The target is a lipocalin family protein from Flavobacteriaceae, possibly just one domain of it: MKQLTRIFLALSIGIFFSCTSDDDSTSPSLSNAELIIGSWTWTAQSENGVTEDLSNCNLLETYVYNGTQAEQTDYYGDACDQSYSSTENYSIDGNILTFSDVDDETDFYSEEIIELNATTLKLKYVETYQSETFTYIDTYTKIN

The starting binder is a nanobody, numbered sequentially along its chain: EVQLVESGGGLVQAGGSLRLSCVASGISIKHHPTAWYRQPPGNERDWVATIHRKSTAEADSVKGRFTVSRDNAKNTLYLQMNSLEPEDTATYYCWDKRGMIWGQGTLVTVSS

Modelled complex:
């Protein structure tokens, strides 16, 4: 059972070390697969730790996860009034989010979930080119 | 560093065809949206077409005449332009969403 978590609530004092058990986690914690479901907006990006400016059209984008598929809607034009939607299959294994082509599951790529809670999703994507590493961190905010 | 390099522009007669290429380096364009934009002389940059995975979309003004495609093995984006009109005269840019980066552009001039 990979979902069982033993939690130690350790202060530097260590007073309650003997009081912990795996059964005191009767409150279910939501998995990443459960937490990601819903609609998100793209609110920040960085490349190698440097924040990039998002355009007005980028700030309108939506990212919808329904349990098996992710739908991304992008906006174009001066008024951001032309839209384009695309859909990928997705799966989550621990902190690894994998996207695949809806018609060809062998065509996939993965990102790392580095933060996911009820309001915030952060995904890390790494590229290596000519011995240089490019690390992208995207931040999304839940809109329900 | 991520780079996008467009090529294939030139002078063409109205009704003619051109194929533009955009070679990407430093990032794969296979999995993220990549797009063509154009900037007519003295005007703003307008969206032309986007590809993401196998899905494509084109602006209404070029639909049926322009086709965006990609060769993943060459990390290259293409724009096939048919039935060119003088109003298609512009500098054409490719853009990659992952890197949020533009190429330098390639000029297309359509004469009547």
């Amino acid at each position: 059972m990979k979902q069982l978590t033993r939690i130690f609530l350790a202060l530097s004092i260590g007073i309650f070390f003997s009081c912990t058990s795996d059964d005191d986690s009767t409150s279910p914690s939501l998995s990443n697969a459960e937490l990601i479901i819903g609609s998100w907006t793209w609110t920040a990006q960085s490349e190698n730790g440097v924040t990039e400016d998002l355009s007005n059209c980028n700030l309108l984008e939506t990212y919808v996860y329904n349990g098996t598929q992710a739908e991304q809607t992008d906006y174009y034009g001066d008024a951001c009034d032309q839209s384009y939607s695309s859909t990928e299959n997705y799966s989550i294994d621990g902190n690894i989010l994998t996207f695949s082509d809806v018609d060809d599951e062998t065509d996939f790529y993965s990102e790392e979930i580095i933060e996911l809670n009820a309001t915030t999703l952060k995904l890390k994507y790494v590229e290596t080119y000519q011995s240089e590493t490019f690390t992208y961190i995207d931040t999304y905010t839940k809109i329900n | 560093e991520v780079q996008l390099v467009e090529s294939g522009g030139g002078l063409v007669q109205a009704g003619g065809s051109l194929r533009l290429s955009c070679v990407a380096s430093g990032i794969s364009i296979k999995h993220h949206p990549t797009a063509w934009y154009r900037q007519p002389p003295g005007n703003e940059r307008d969206w032309v077409a986007t590809i993401h995975r196998k899905s494509t979309a084109e602006a209404d003004s070029v639909k049926g005449r322009f086709t965006v495609s990609r060769d993943n093995a060459k990390n290259t984006l293409y724009l096939q332009m048919n039935s060119l009109e003088p109003e298609d005269t512009a500098t054409y840019y490719c853009w990659d969403k992952r890197g949020m980066i533009w190429g330098q552009g390639t000029l297309v001039t359509v004469s009547s």

The site lies mainly on the target's strands, where aromatic residues such as Trp42, Tyr84 and Tyr136 sit among many acidic ones. The binder meets it with all three CDR loops and some framework. Nothing here is measured in a lab: every structure and outcome is computed.

## Step 1: K97Y

Does K97Y give the target a stronger partner than the starting design? No, a far weaker one is predicted. In CDR3, Lys97 rests on the target's Trp42, forms salt bridges with Glu61 and Asp74, and hydrogen-bonds to Tyr63. The variant has no reliable pose, so we can only infer that tyrosine fits this polar spot poorly. The starting design remains the current lead.

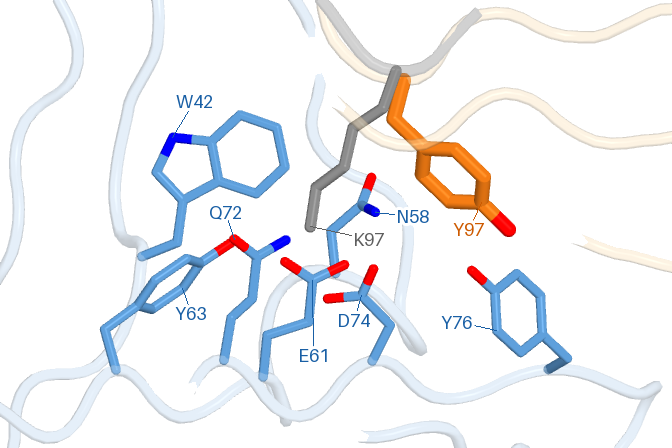
K97Y laid onto the starting pose, with the old side chain gray, the new one orange, and target residues including Trp42, Glu61 and Asp74 blue. The close-ups each come from a single predicted structure, whose polar contacts are dashed; only those that persist from model to model count as bonds in the text.

## Step 2: H32M and M100L

Do H32M and M100L together enhance binding? No, predicted binding is essentially unaltered, and neither is kept. In CDR1, methionine retains His32's contact with the target's Tyr109 but loses Tyr125. In CDR3, leucine touches the target's Trp42, Gln45 and Leu54, just as Met100 does. The edits could each be neutral or could offset one another.

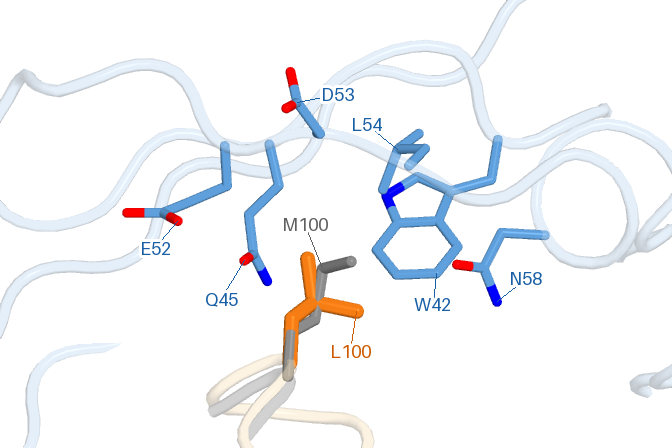
M100L beside the target's Trp42, Gln45 and Leu54.

## Step 3: H52I

Would you regret ordering H52I? Probably, since predicted binding gets worse. His52 in CDR2 lies against the target's Tyr84 and Ser86 and hydrogen-bonds to the latter. Isoleucine touches both but cannot make that bond, and the binder's His32 also loses the target's Tyr125. A branched aliphatic group may be a poor substitute for a flat, polar ring here.

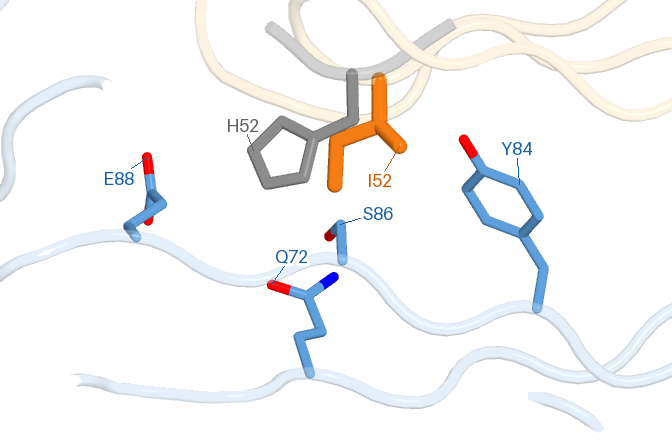
H52I with the target's Tyr84, Ser86 and Glu88.

## Step 4: S55W

Will S55W let the binder engage the target more strongly? No, about as strongly in the prediction, so it is set aside. Ser55 in CDR2 touches the target's Tyr84 and bonds to it through the backbone. Tryptophan instead lies on the target's Ser86 and Thr87, hydrogen-bonding to the Thr87 backbone. It seems to trade one foothold for another.

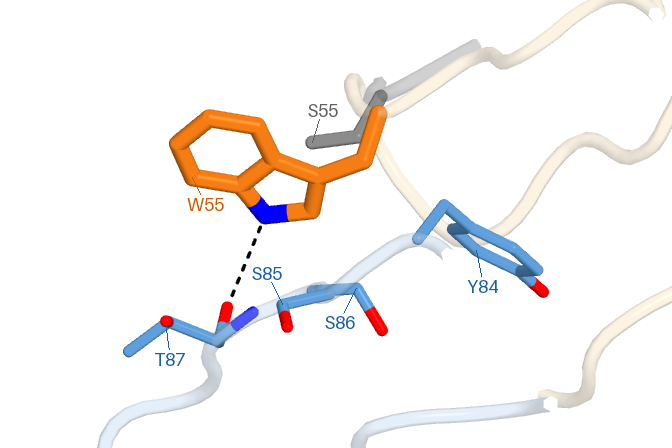
S55W along the target's Tyr84, Ser86 and Thr87.

## Step 5: S55M and R98N

Do S55M and R98N make a stronger partner for the target? No, the modelled partner is far weaker, with no trustworthy pose. Arg98 in CDR3 forms salt bridges with the target's Glu111 and Asp138 and lies against Tyr125 and Tyr136. Short, polar asparagine probably cannot span that area, but Ser55 changes too, so the blame cannot be assigned.

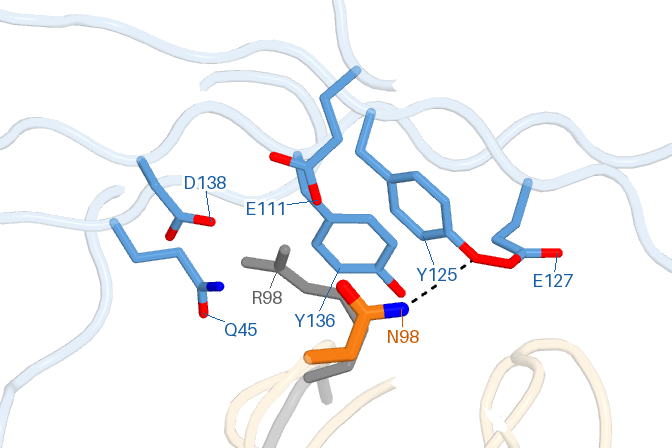
R98N near the target's Glu111, Tyr125, Tyr136 and Asp138.

## Step 6: G99A

Does G99A enhance binding? Yes, it is predicted to, and the variant becomes the current lead. Gly99 in CDR3 only grazes the target's Glu47 and Tyr136, whereas alanine sits against Tyr136. The added methyl group plausibly fills a small gap and may steady the loop. The gain comes even though the binder's Ser55 stops packing against the target's Tyr84.

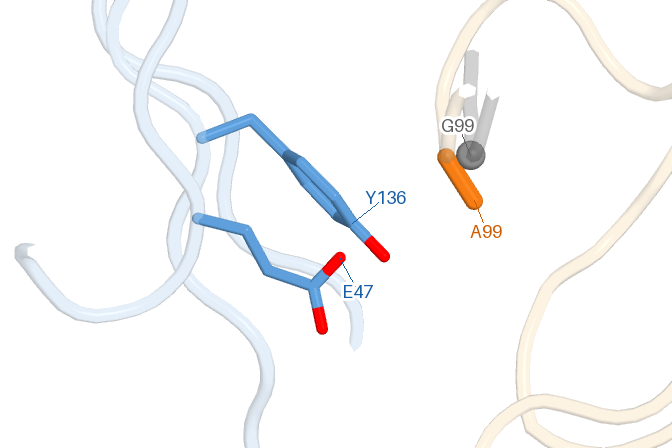
G99A next to the target's Glu47 and Tyr136.

## Step 7: M100E

Is M100E an order you would regret? Probably, as computed binding falls. Glutamate hydrogen-bonds to the target's Gln45 but gives up Met100's packing on Trp42, Gln45 and Leu54, and brings a negative charge near Glu52. Lost nonpolar contact and repulsion are both likely costs. Contacts also shift elsewhere, with the binder's Ile27 leaving the target's Glu127 and Tyr136.

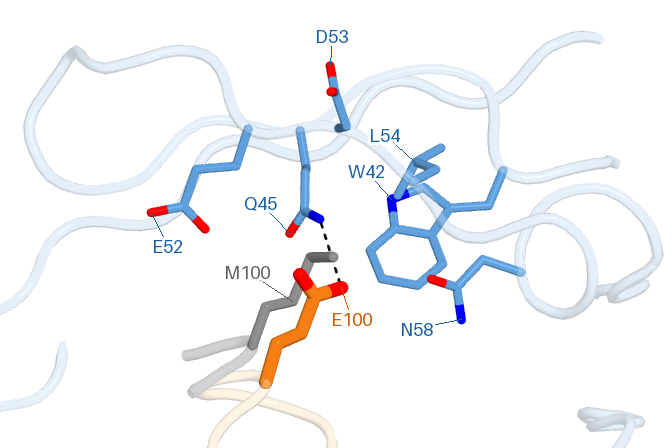
M100E among the target's Trp42, Gln45, Glu52 and Leu54.

## Step 8: T50W and I51K

Will T50W with I51K engage the target more strongly? No, far less strongly, according to the prediction. In CDR2, Thr50 hydrogen-bonds to the target's Tyr76 and nestles against Tyr76 and Tyr84, while Ile51 hardly reaches Tyr84. The variant finds no dependable pose. Tryptophan may crowd the tyrosines, or lysine may disturb the binder's own packing; this step cannot separate the two.

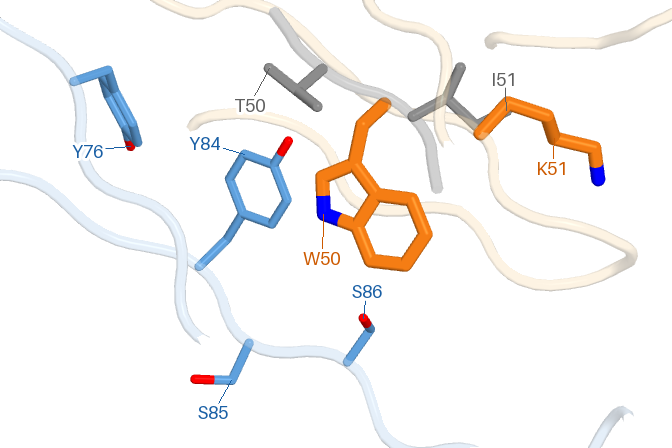
T50W and I51K by the target's Tyr76 and Tyr84.

## Step 9: R98G

Does R98G offer the target a stronger partner than the current lead? No, a much weaker one is expected. Glycine keeps the backbone hydrogen bond to the target's Gln45 and adds one to Tyr125. However, it loses the salt bridges to Glu111 and Asp138 and the packing on Tyr125 and Tyr136. Backbone bonds apparently cannot replace a substantial side chain here.

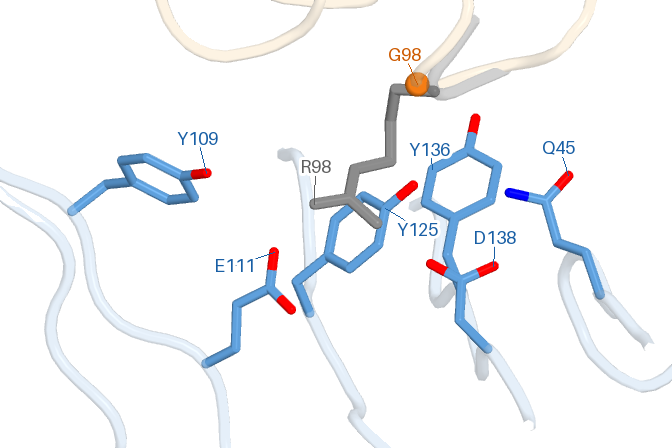
R98G with the target's Gln45, Glu111, Tyr125, Tyr136 and Asp138.

## Step 10: K97H

Does the K97H variant enhance binding? No, modelled binding is about the same, and Lys97 stays. Histidine lies on the target's Trp42 and Glu61 and hydrogen-bonds to Glu61, without lysine's salt bridges or its bond to Tyr63. Those bridges therefore look replaceable, and tyrosine's trouble in step 1 may owe more to bulk than to lost charge.

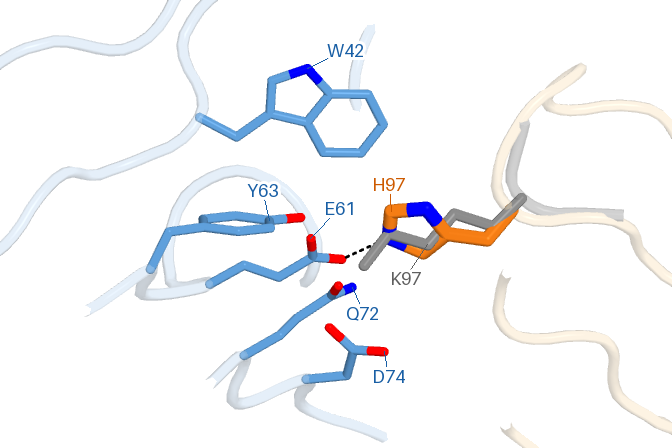
K97H facing the target's Trp42, Glu61, Tyr63 and Asp74.

## Step 11: M100L

Would you regret ordering M100L on its own? No, it improves predicted binding and joins G99A in the current lead. Leucine meets the same target residues as methionine, Trp42, Gln45 and Leu54, so these contacts do not explain the gain. Its less flexible side chain may help, as may the binder's Ser55 returning to the target's Tyr84. Unlike in step 2, the binder has both His32 and Ala99.

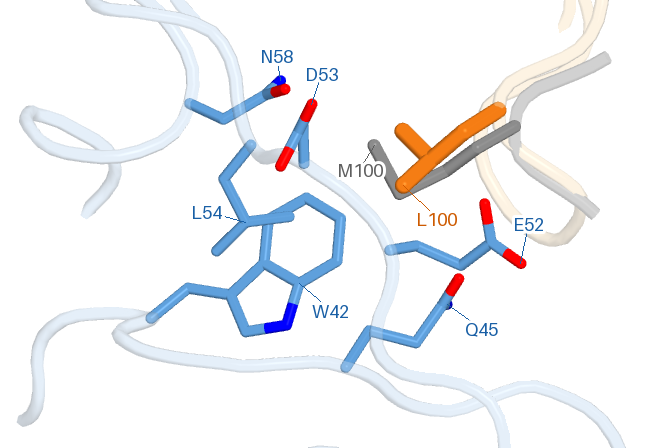
M100L near the target's Trp42, Gln45, Glu52 and Leu54.

## Step 12: A59Y

Will A59Y let the binder hold the target more strongly? No, the predicted hold is similar, and the edit is dropped. Ala59 in CDR2 just brushes the target's Gln82, while tyrosine rests against it. Extra contact with a flexible, polar side chain seems to be worth little.

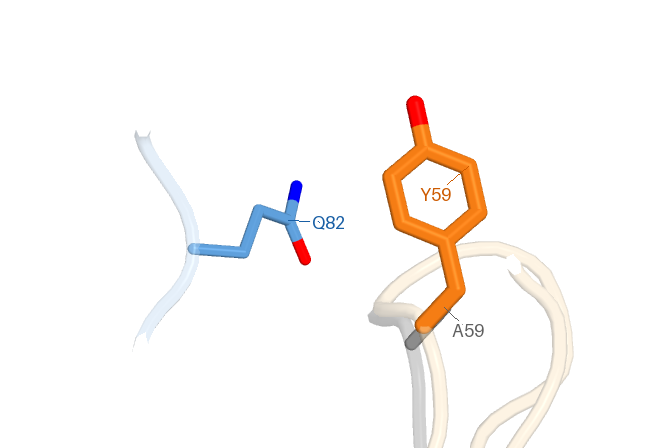
A59Y beside the target's Gln82.

## Step 13: I27V and R53K

Do I27V and R53K give the target a stronger partner? No, the prediction is a weaker one. In CDR1, valine loses Ile27's contact with the target's Tyr136 and scarcely reaches Glu127. In CDR2, Arg53 covers the target's Glu88, Ser100, Asp101 and Tyr109, forms salt bridges with Glu88 and Asp107, and bonds to the backbone of Phe99 and Asp107. Lysine retains only Glu88. Both edits shrink the contact area, so either could be responsible.

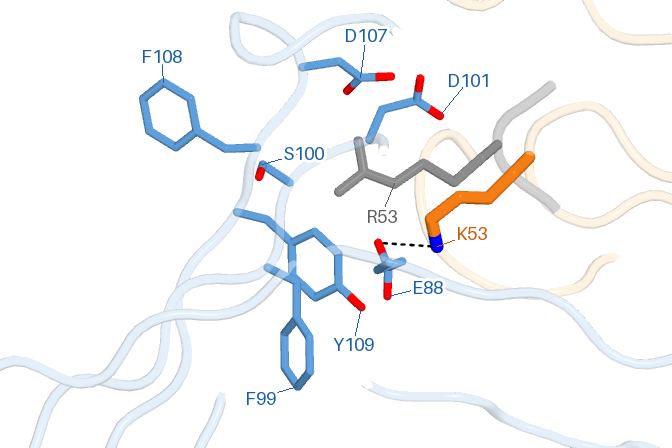
R53K among the target's Glu88, Asp101, Asp107 and Tyr109.

## Step 14: K54H

Does K54H enhance binding to the target? No, computed binding hardly moves, so Lys54 remains. This CDR2 position exchanges a salt bridge with the target's Asp101 for a hydrogen bond to the same residue. Either polar link appears adequate for that loop.

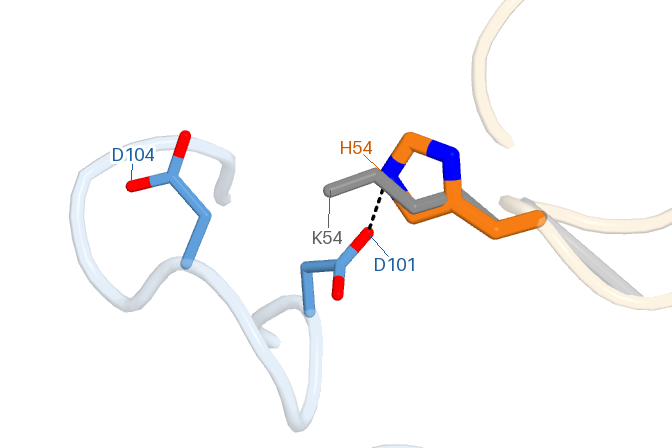
K54H near the target's Asp101 and Asp104.

## Step 15: R53F and A57G

Would ordering R53F with A57G be cause for regret? No, predicted binding improves, and both edits enter the current lead. Phenylalanine gives up arginine's salt bridges and hydrogen bonds but lies against the target's Glu88, Phe99, Ser100, Asp101, Asp107 and Tyr109. Also in CDR2, glycine loses most of Ala57's contact with the target's Tyr84, and CDR1 contacts rearrange. Broad coverage may matter more than charge at binder position 53, although neither edit is tested alone.

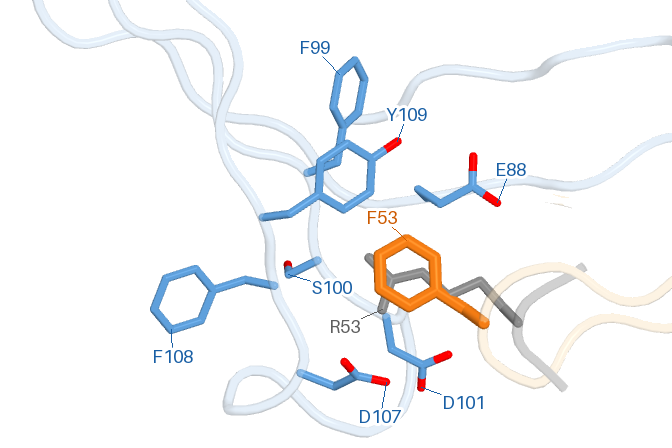
R53F with the target's Glu88, Phe99, Asp107 and Tyr109.

## Step 16: H32S and H52F

Will H32S and H52F make the binder engage more strongly? No, about equally in the prediction, and both are left behind. Serine loses the hydrogen bond that His32 now makes to the target's Glu127. His52 now rests on the target's Glu88 and Tyr109; phenylalanine keeps both and adds Gln72 and Tyr84, including a backbone bond to Tyr84. A gain at one position may balance a loss at the other.

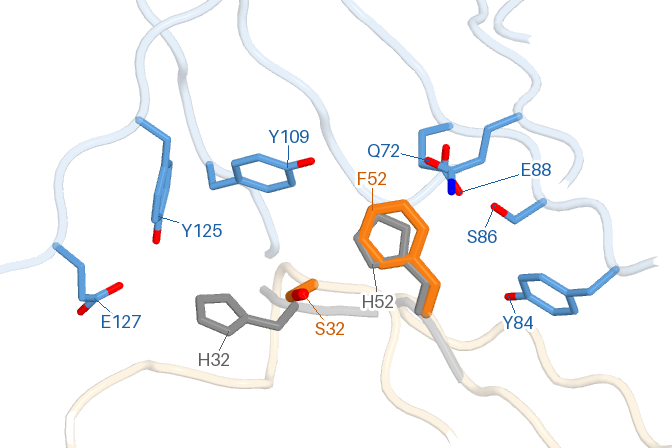
H52F and H32S with the target's Tyr84, Glu88, Tyr109 and Glu127.

## Step 17: G26L and R98L

Do G26L and R98L present the target with a stronger partner? No, an equivalent one is predicted, so the current lead stands. In CDR1, Gly26 only skims the target's Tyr129 and Phe134, whereas leucine touches Glu132 and bonds to Gln130 through its backbone. Leu98 loses arginine's salt bridges but keeps the packing on the target's Tyr125 and Tyr136 and the backbone bond to Gln45. Given glycine's result in step 9, covering those tyrosines may be the main job here, though G26L could be masking a loss.

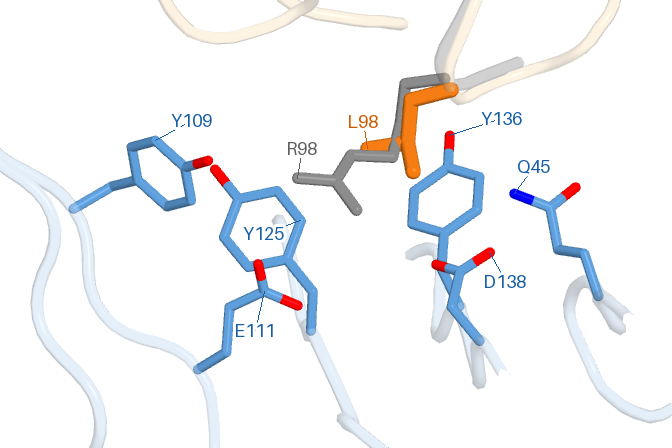
R98L beside the target's Glu111, Tyr125, Tyr136 and Asp138.

## What this target wants

The best design overall carries R53F, A57G, G99A and M100L: EVQLVESGGGLVQAGGSLRLSCVASGISIKHHPTAWYRQPPGNERDWVATIHFKSTGEADSVKGRFTVSRDNAKNTLYLQMNSLEPEDTATYYCWDKRALIWGQGTLVTVSS

It is predicted to bind far better than the starting design, with a confidently modelled interface.

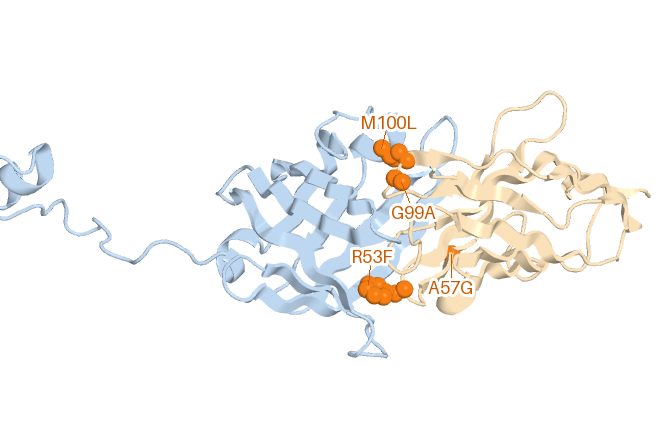
The whole final complex, with the target pale blue, the binder pale orange and the side chains that differ from the start as orange spheres.

In CDR3, the predictions favor lysine or histidine at 97, by the target's Trp42 and Glu61, and a side chain at 98, such as arginine, that can cover Tyr125 and Tyr136. They prefer alanine at 99 and leucine at 100, although in the final complex Leu100 rests on the target's Glu52 instead of its earlier neighbors.

In CDR2, they favor broad contact between the target's Glu88 and Tyr109, supplied by Phe53 in a binder that also has Gly57, with a ring at 52 and a polar partner for the target's Asp101 at 54. The binder's Trp47 and Thr50 remain against the target's Tyr76 and Tyr84, while Ile27, His31 and His32 in CDR1 meet the target's Phe134, Asp107 and Glu127, respectively.

The predictions argue against tyrosine at 97, glycine at 98, glutamate at 100 and isoleucine at 52, and against the pairs S55M with R98N, T50W with I51K, and I27V with R53K. Extra bulk at 55 or 59 brings no predicted gain. Acidic as this surface is, the predictions seem to favor a close fit at least as much as positive charge.